The target is a ClpP family protease from Enorma sp.

Target sequence: MEQRIISPRTMRETARGIALTSIYDEMLSRRELSVTGAIDAAMAFDICQQLLQLEHDGPSAEVTLYVASPGGSVSAGLAIVDAMRTIACPVRTVCLDTAASMGAIIFVCGDRREMFPHAELMIHDPLIQNAGGSALSV

Starting minibinder: SNSFLEALRYFLKNDLEAFRKVVNAFSEQTDDPEYIERYQEAVEAAETADDEEKEEIAEEVVEVIEESQ

The two are predicted to dock like this:
Amino acid sequence: MEQRIISPRTMRETARGIALTSIYDEMLSRRELSVTGAIDAAMAFDICQQLLQLEHDGPSAEVTLYVASPGGSVSAGLAIVDAMRTIACPVRTVCLDTAASMGAIIFVCGDRREMFPHAELMIHDPLIQNAGGSALSV
Amino acid sequence: SNSFLEALRYFLKNDLEAFRKVVNAFSEQTDDPEYIERYQEAVEAAETADDEEKEEIAEEVVEVIEESQ
């Protein structure tokens, strides 16, 4: 596991996901963050801290937030939205494949919005069963 | 119930900036002139709505989004 080798940096890599951290560091150096997967409190805390740090580093420079999320915790998603709207930096949101439920709200709250050609913006998670039938009248 | 939809309705009726962003983003997802007109009417109504009207407008927006998807 030796890492210090240097090489993890150089390799970025082998160390247990250090390569993934290097990619995040490179993106963060370009002021780019990601909301990917289910939204939970840990993600919201990390994103909010990163947004605040980016504001400190460049108080009016744009931040990019990539979104690929079916949603998740409503309170966690709202914390991300609150941070996006509180910082002075303009926030550009980019929908990569799906922005649904709270992911949709995070995406739509960007100051500028972009979507990949096949991305979808949805009010419901596509896997949420349609509960409108009489069987749901449980 | 669906806690996301409850949060969305609250967001739409209590935060005009968020309301505009939601409506603008979802209206771009359709070319159907009926839905586009309903979105436009909702935005115009929201600018001068009182509290009761805001609740009705928020419900209309959720309905339009659900019907258009």
């Amino acid at each position: 596991m030796e890492q210090r080798i240097i090489s993890p940096r150089t390799m970025r890599e082998t160390a247990r996901g250090i390569a993934l951290t290097s990619i995040y560091d490179e993106m963060l150096s370009r002021r780019e963050l990601s909301v990917t997967g289910a939204i939970d409190a840990a993600m919201a805390f990390d994103i909010c801290q990163q947004l605040l740090q980016l504001e400190h580093d460049g108080p009016s420079a744009e931040v990019t937030l990539y979104v690929a999320s079916p949603g998740g915790s409503v309170s966690a998603g709202l914390a991300i939205v609150d941070a996006m709207r509180t910082i002075a930096c303009p926030v550009r949101t980019v929908c990569l494949d799906t922005a649904a439920s709270m992911g949709a709200i995070i995406f739509v709250c960007g100051d500028r919005r972009e979507m990949f050609p096949h991305a979808e913006l949805m009010i419901h998670d596509p896997l949420i069963q349609n509960a409108g039938g009489s069987a749901l009248s449980v | 119930s669906n806690s996301f939809l409850e949060a969305l309705r609250y967001f739409l009726k209590n935060d005009l900036e968020a309301f505009r962003k939601v409506v603008n983003a979802f209206s771009e997802q359709t070319d159907d002139p009926e839905y586009i007109e309903r979105y436009q009417e909702a935005v115009e109504a929201a600018e001068t709505a009182d509290d009761e009207e805001k609740e009705e407008i928020a419900e209309e927006v959720v309905e339009v989004i659900e019907e258009s998807q």

All structures and effects on binding here are a model's predictions, presumably reasonable guesses but not measurements.

## Mutant 1

Say we engineer L5→Y + F26→S + E66→P into the starting binder, our first parent. L5 touches target I123 and H124, F26 lies against target L121, M122 and I123, and E66 hydrogen-bonds to H124. Is the prediction a gain, a loss or no real change?

A large loss, with no reliable pose. Serine probably leaves a hydrophobic patch uncovered, and proline may disrupt the binder's fourth helix.

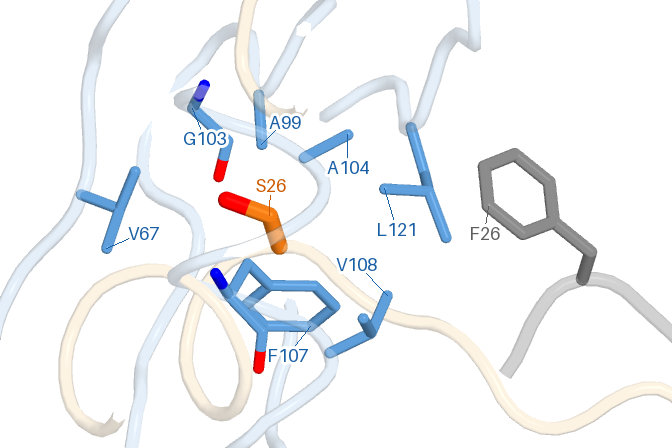
F26→S laid onto the parent's pose near target A104, V108 and L121, with the old side chain gray, the new one orange and target residues blue. Only one of the repeated predictions is pictured each time, with dashes for its possible hydrogen bonds; a bond that most other predictions lack is treated as absent in the text.

## Mutant 2

Consider S3→L + F4→E + N24→D. S3 grazes target V74, N24 grazes target R113, and F4 nestles against target S101, M102, I105 and I123. Which prediction fits: stronger binder, weaker binder or no change?

Much weaker, and the model cannot place it confidently. A charge in F4's largely hydrophobic site is a likely cause.

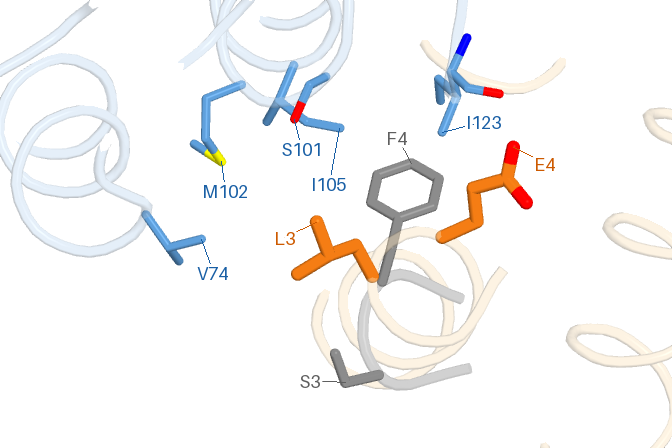
F4→E + S3→L near target V74, M102, I105 and I123.

## Mutant 3

F4→L + K21→H + I65→T changes F4 again. K21 touches target C109, hydrogen-bonds to its backbone and forms a salt bridge with target D111, while I65 touches target I123. True or false: predicted binding strengthens?

False; it weakens, and the pose shifts. H21 trades the salt bridge for hydrogen bonds to target V108, G110 and R113. T65 still reaches I123, but that is now L4's only contact, suggesting that leucine underfills the site.

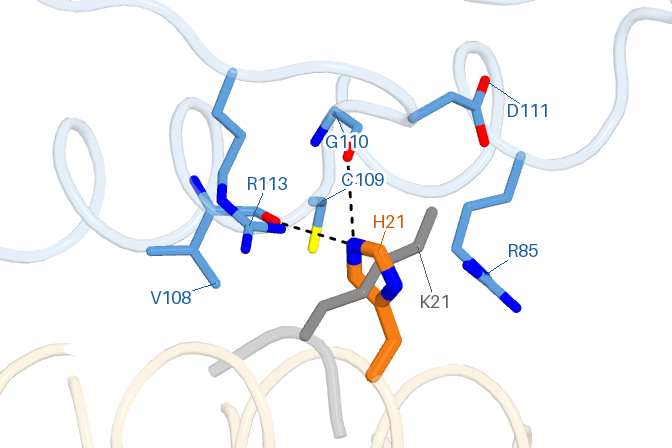
K21→H near target V108, C109, D111 and R113.

## Mutant 4

S3→W + F4→W + D15→R enlarges two first-helix residues, which lie by target V74 and I105, and replaces the salt-bridge partner of target R85. How is it predicted to fare against the parent?

Far worse, without a trustworthy pose. The tryptophans may crowd the interface, and R15 would face a like charge.

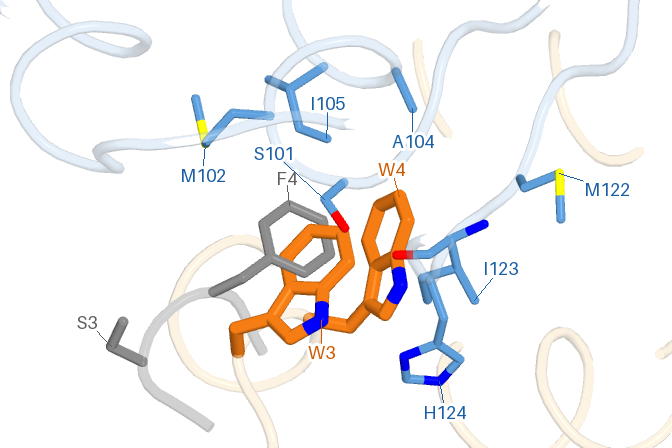
F4→W + S3→W laid onto the parent's pose near target S101, M102, I105 and I123.

## Mutant 5

F4→L + K21→R + A25→I alters F4 at target I105 and I123, K21 at target D111, and A25, which rests on target V108. Is the binder expected to attach better?

No, far less well, and no dependable pose emerges. Losing the F4 ring may again matter, though the other mutations could contribute.

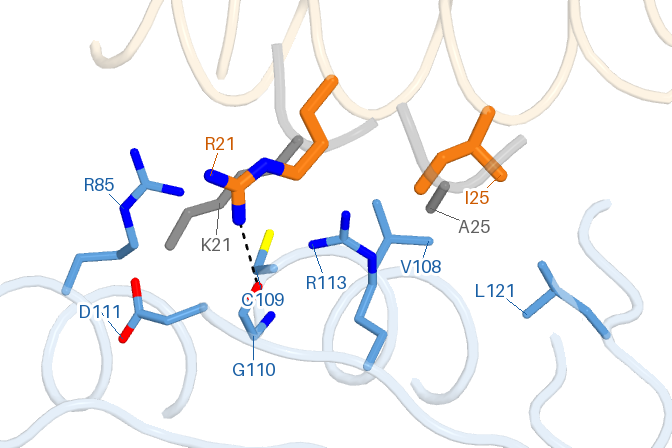
K21→R + A25→I near target V108, D111 and R113.

## Mutant 6

Say we introduce N2→E + V22→I + A25→V. N2 has no lasting target contact, while V22 and A25 both touch target V108. Does the model predict gain, loss or no real change?

No real change, so the parent stays. I22 adds target I105, V25 adds target R113, and E2 remains free. Binder F4, L8 and F11 each lose a contact, perhaps offsetting the additions.

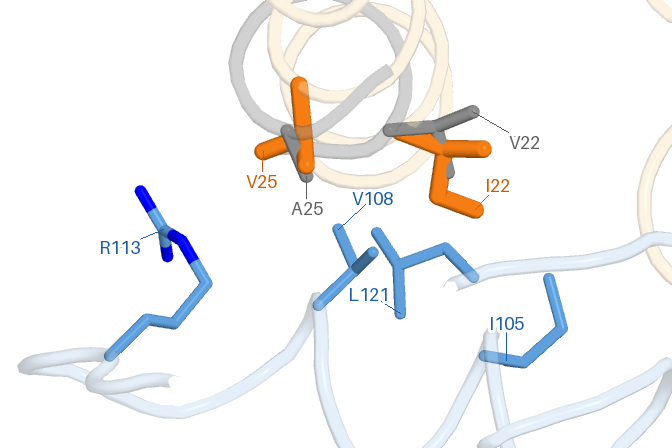
A25→V + V22→I near target I105, V108 and R113.

## Mutant 7

In E6→Q + A25→V + Y35→H, only A25 starts with a steady contact, to target V108. Would you sort its predicted binding as stronger, weaker or unchanged?

Stronger, and all three mutations carry forward into the new parent. Q6 reaches target V74, V25 touches V108 and R113, and H35 stays off the target. The added packing may help, but valine at 25 brought no net gain in mutant 6 and cannot take sole credit.

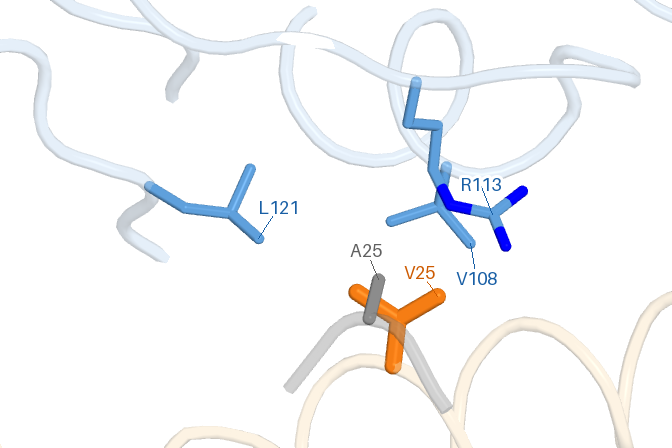
A25→V near target V108, R113 and L121.

## Mutant 8

Next is S3→E + A18→L + E66→Q. In this parent, S3 touches target M102, A18 brushes target R85, and E66 touches target I123 and hydrogen-bonds to H124. True or false: predicted binding improves?

True, and this mutant becomes the parent. E3 settles against target G71, G72, S101 and M102, hydrogen-bonding to the backbone of G72 and M102. L18 packs against R85 and C109, while Q66 keeps only I123. Backbone NH groups suit a carboxylate, so E3 plausibly acts as an anchor, although it is not tested alone.

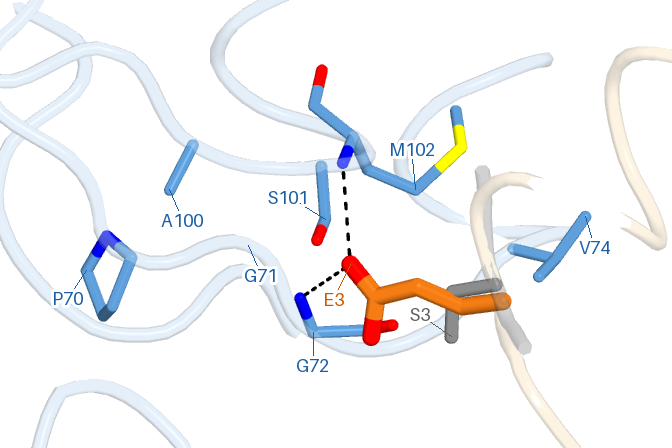
S3→E near target G71, G72, S101 and M102.

## Mutant 9

E3→S + V61→A + Q66→E reverts E3, bonded to target G72 and M102, and Q66, lying on target I123. V61 has no steady contact. How does the prediction compare with the parent's?

It is worse. E66 regains its bond to target H124 and A61 stays free, but S3 offers only a hydrogen bond to target S101. Serine seems too short to reach the backbone groups that glutamate uses.

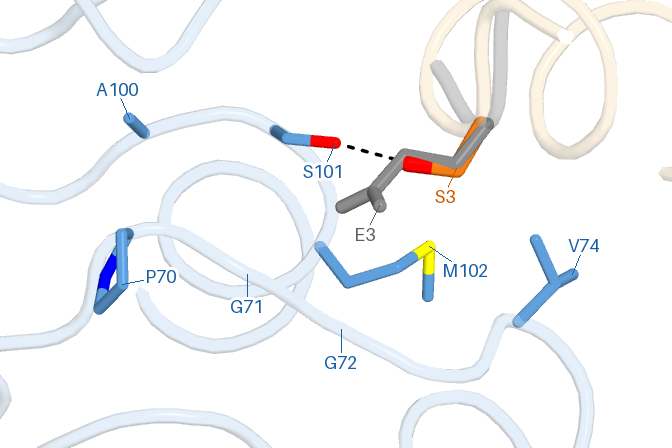
E3→S near target G72, S101 and M102.

## Mutant 10

Take F4→L + F26→V + Q69→L. F4 touches target S101, I105 and I123, and F26 touches target A104 and L121. Q69 lies on target M122 and hydrogen-bonds to the I123 backbone. Is attachment predicted to improve?

No, it is far poorer, and the pose moves. L4 and V26 touch only I123, and L69 only H124. The smaller side chains probably cannot replace the rings, and leucine's side chain cannot hydrogen-bond.

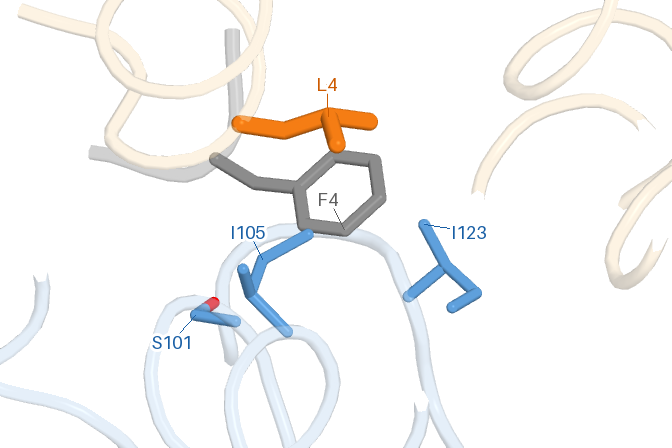
F4→L near target S101, I105 and I123.

## Mutant 11

Suppose we make E3→R + L18→V + F26→M. E3 bonds to target G72 and M102, L18 touches target R85 and C109, and F26 covers target A104 and L121. Should we expect gain, loss or no real change?

A large predicted loss. R3 keeps a bond to G72 but loses M102, V18 loses C109, and M26 only skims L121. Reversed charge at 3 and thinner packing could both be responsible.

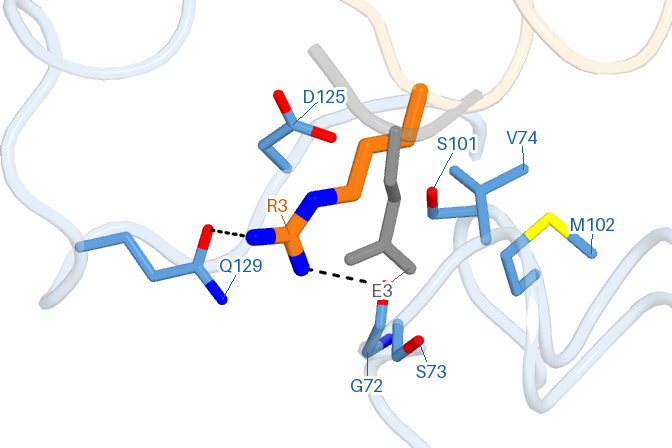
E3→R near target G72, V74 and M102.

## Mutant 12

F11→W + L18→F + K21→R enlarges three binder residues. F11 touches target L78 and I105, and L18 touches R85 and C109. K21 lies on target V108 and bonds to the G110 backbone, near the like charge of R113. Is predicted binding stronger, weaker or the same?

Much weaker. W11 trades L78 for C109, F18 keeps both contacts, and R21 swaps lysine's contacts for a salt bridge with target D111. Binder V22 and F26 lose I105 and A104, so the bulk may disturb neighboring packing, though the contacts hardly explain so large a drop.

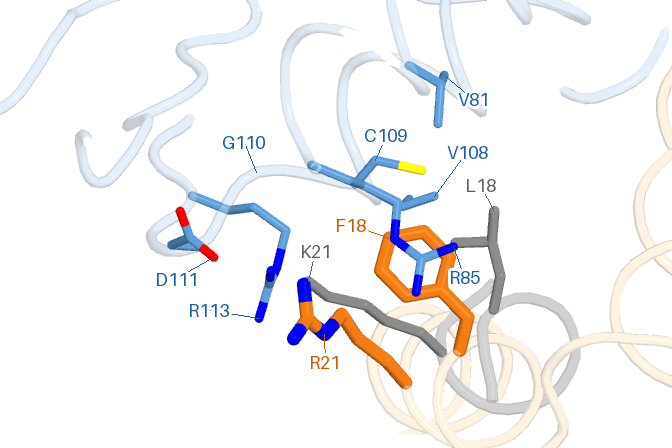
K21→R + L18→F near target R85, C109 and D111.

## Mutant 13

Of the residues changed in N2→G + Y10→H + E56→A, only Y10 steadily touches the target, at L78. True or false: the model favors this mutant over the parent?

True, and it becomes the parent. H10 keeps L78, A56 makes no steady contact, and G2 grazes target D125 and P126. The backbone of binder residues 3, 4 and 5 now hydrogen-bonds to D125. Aspartate suits the free NH groups at the start of a helix, and glycine may make room for it, though the mutations are not separated.

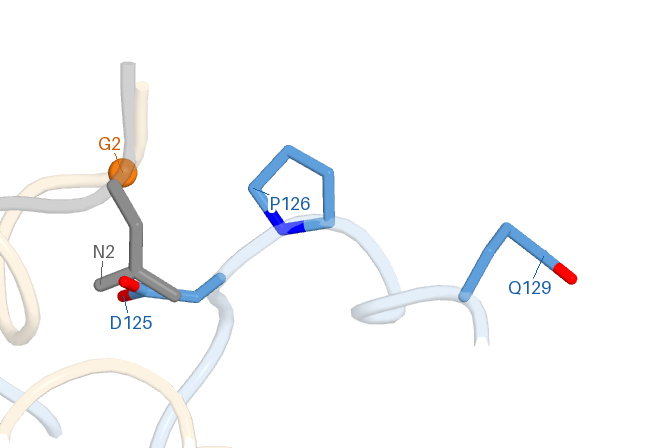
N2→G near target D125 and P126.

## Mutant 14

E3→N + F11→M + Q69→V replaces E3 at target G72 and M102, F11 at target L78 and I105, and Q69 at target M122 and I123. How does it fare in the prediction?

Far worse. N3 keeps bonds to G72 and D125 but loses M102, M11 loses L78, and V69 drops out of contact. Weakening three separate sites probably adds up.

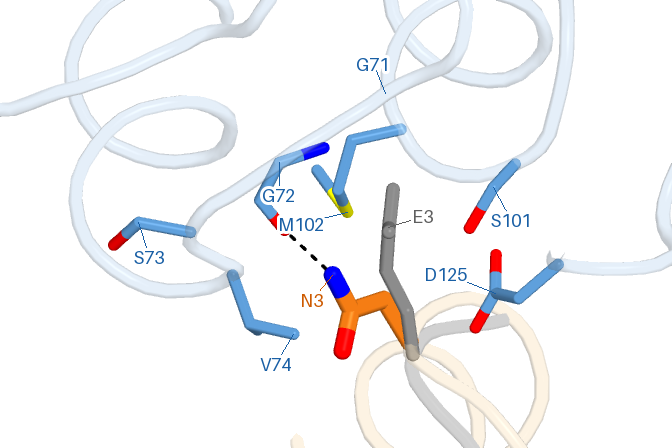
E3→N near target G72, V74, M102 and D125.

## Mutant 15

E3→N + A7→M + K21→A changes the same glutamate, along with A7, which brushes target M102 and I105, and K21, which contacts target V108 and G110. Is the binder predicted to hold on better?

No, less well, in a shifted pose. M7 packs against target V74, S101, M102 and I105, but N3 and A21 scarcely reach the target, and binder F4 and L5 lose their bonds to D125. The extra hydrophobic contact apparently does not make up for the lost hydrogen bonds.

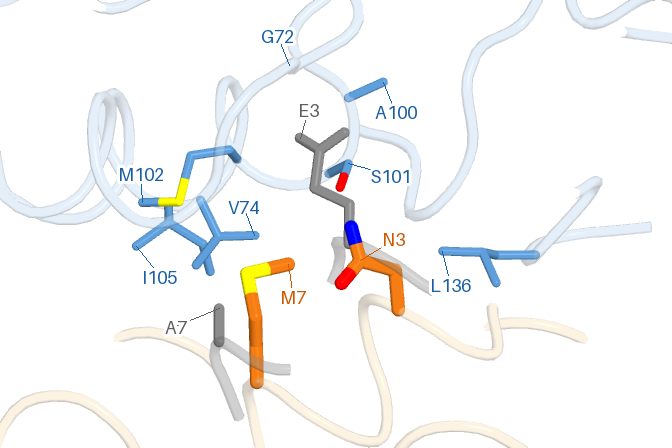
E3→N + A7→M near target V74, M102 and I105.

## Mutant 16

Say we build E3→S + K21→L + V25→A. E3 bonds to target G72, M102 and D125, K21 bonds to target G110, and V25 touches target V108 and R113. Is the forecast gain, loss or no real change?

A predicted loss. S3 makes only glancing contacts, and L21 and A25 touch just V108. Removing the positive charge beside R113 evidently does not compensate for the missing bonds and packing.

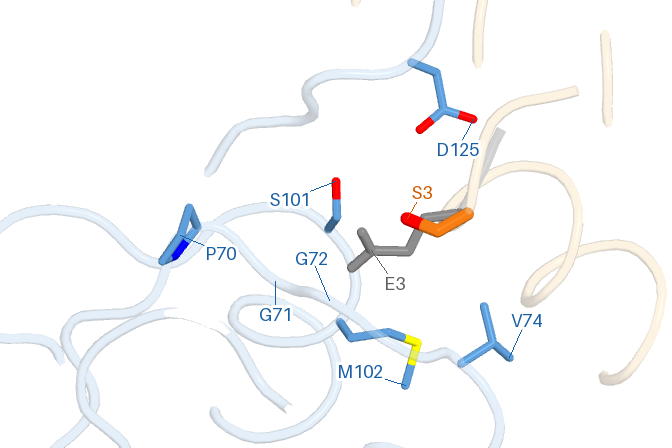
E3→S near target G72, S101, M102 and D125.

## Mutant 17

In F4→I + F26→V + Q69→L, the outgoing F4 touches target S101, I105 and I123, F26 touches A104, L121 and I123, and Q69 contacts M122 and I123. Which bin does the prediction choose: stronger, weaker or no change?

Weaker. I4 retains F4's contacts and adds target H124, but V26 keeps only I123 and L69 loses the hydrogen bond. The drop is smaller than in mutant 10, hinting that isoleucine fits position 4 better than leucine, although the parents differ.

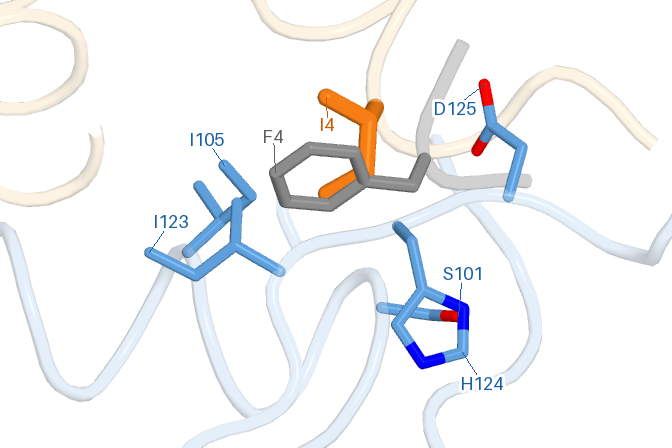
F4→I near target I105, I123 and H124.

## Mutant 18

E3→Q + V22→L + Q66→M removes the charge beside target G72 and M102. V22 touches target I105 and V108, and Q66 now touches target I123 and L127 and bonds to the backbone of D125, P126 and I128. True or false: predicted binding strengthens?

False; it falls sharply. Q3 loses M102, L22 loses V108, and M66 packs against I123 and D125 without hydrogen bonds. The first helix also loses its bonds to D125. Similar size seems not to be enough at these polar sites.

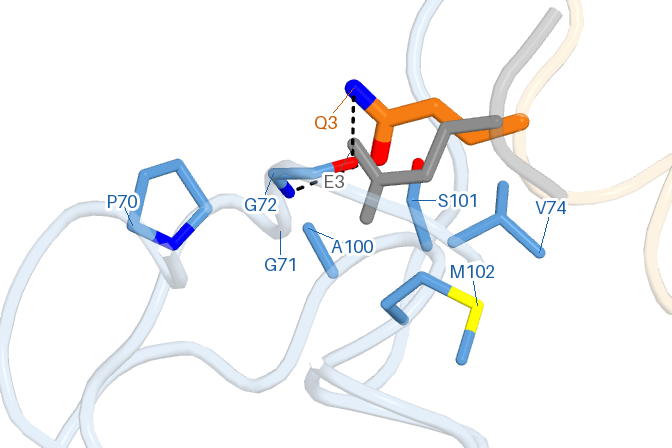
E3→Q near target G72, V74 and M102.

## Mutant 19

E3→L + D15→N + Q29→H replaces E3 at target G72 and M102, D15 in its salt bridge with target R85, and Q29 on target L121. How does it compare with the parent in the model?

It fares far worse. L3 touches target V74 and D125 without hydrogen bonds, N15 loses contact, and H29 moves to target M115. Binder E17 picks up R85, but that apparently cannot offset the losses around the first helix.

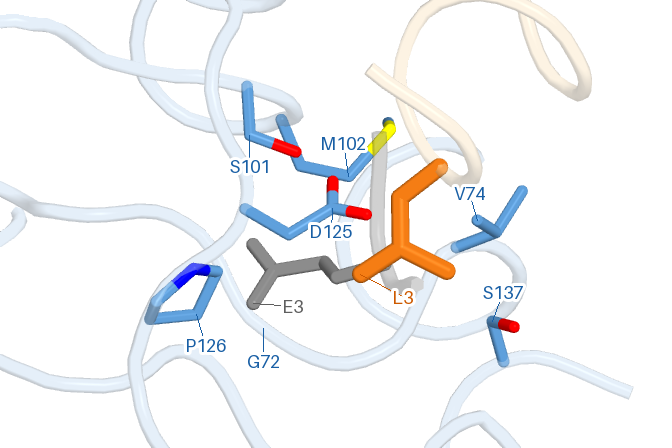
E3→L near target G72, V74, M102 and D125.

## What the target wants

The best design is mutant 13, predicted to bind far better than the start, with a confidently modelled interface. It carries N2→G + S3→E + E6→Q + Y10→H + A18→L + A25→V + Y35→H + E56→A + E66→Q.

Final sequence: SGEFLQALRHFLKNDLELFRKVVNVFSEQTDDPEHIERYQEAVEAAETADDEEKEAIAEEVVEVIQESQ

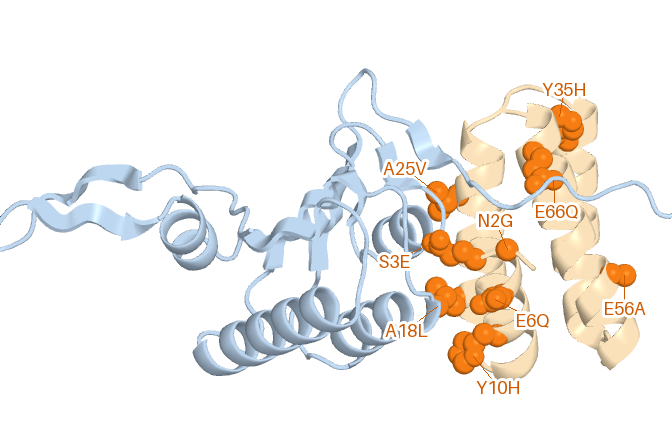
The whole final complex, with the target pale blue, the binder pale orange and side chains that differ from the start as orange spheres.

The predictions favor a hydrophobic center held by polar anchors, though mutations always came in groups, so each preference is an inference. Binder F4, F11 and F26 cover target L78, A104, I105, L121 and I123. Around them, the moderately sized L18, V22 and V25 meet target V108 and C109, while V62 and I65 rest on I123.

At binder position 3, the model favors glutamate reaching the backbone of target G72 and M102; every mutant that replaced it lost ground. Glycine at 2 accompanies the first helix's backbone bonds to target D125. Glutamines at 66 and 69 bond to the target backbone between I123 and I128, D15 pairs with target R85, and K21 bonds to target G110.

The predictions argue against replacing the three phenylalanines, removing the charge at 3 or 15, exchanging K21, or putting hydrophobic side chains in place of the glutamines at 66 and 69.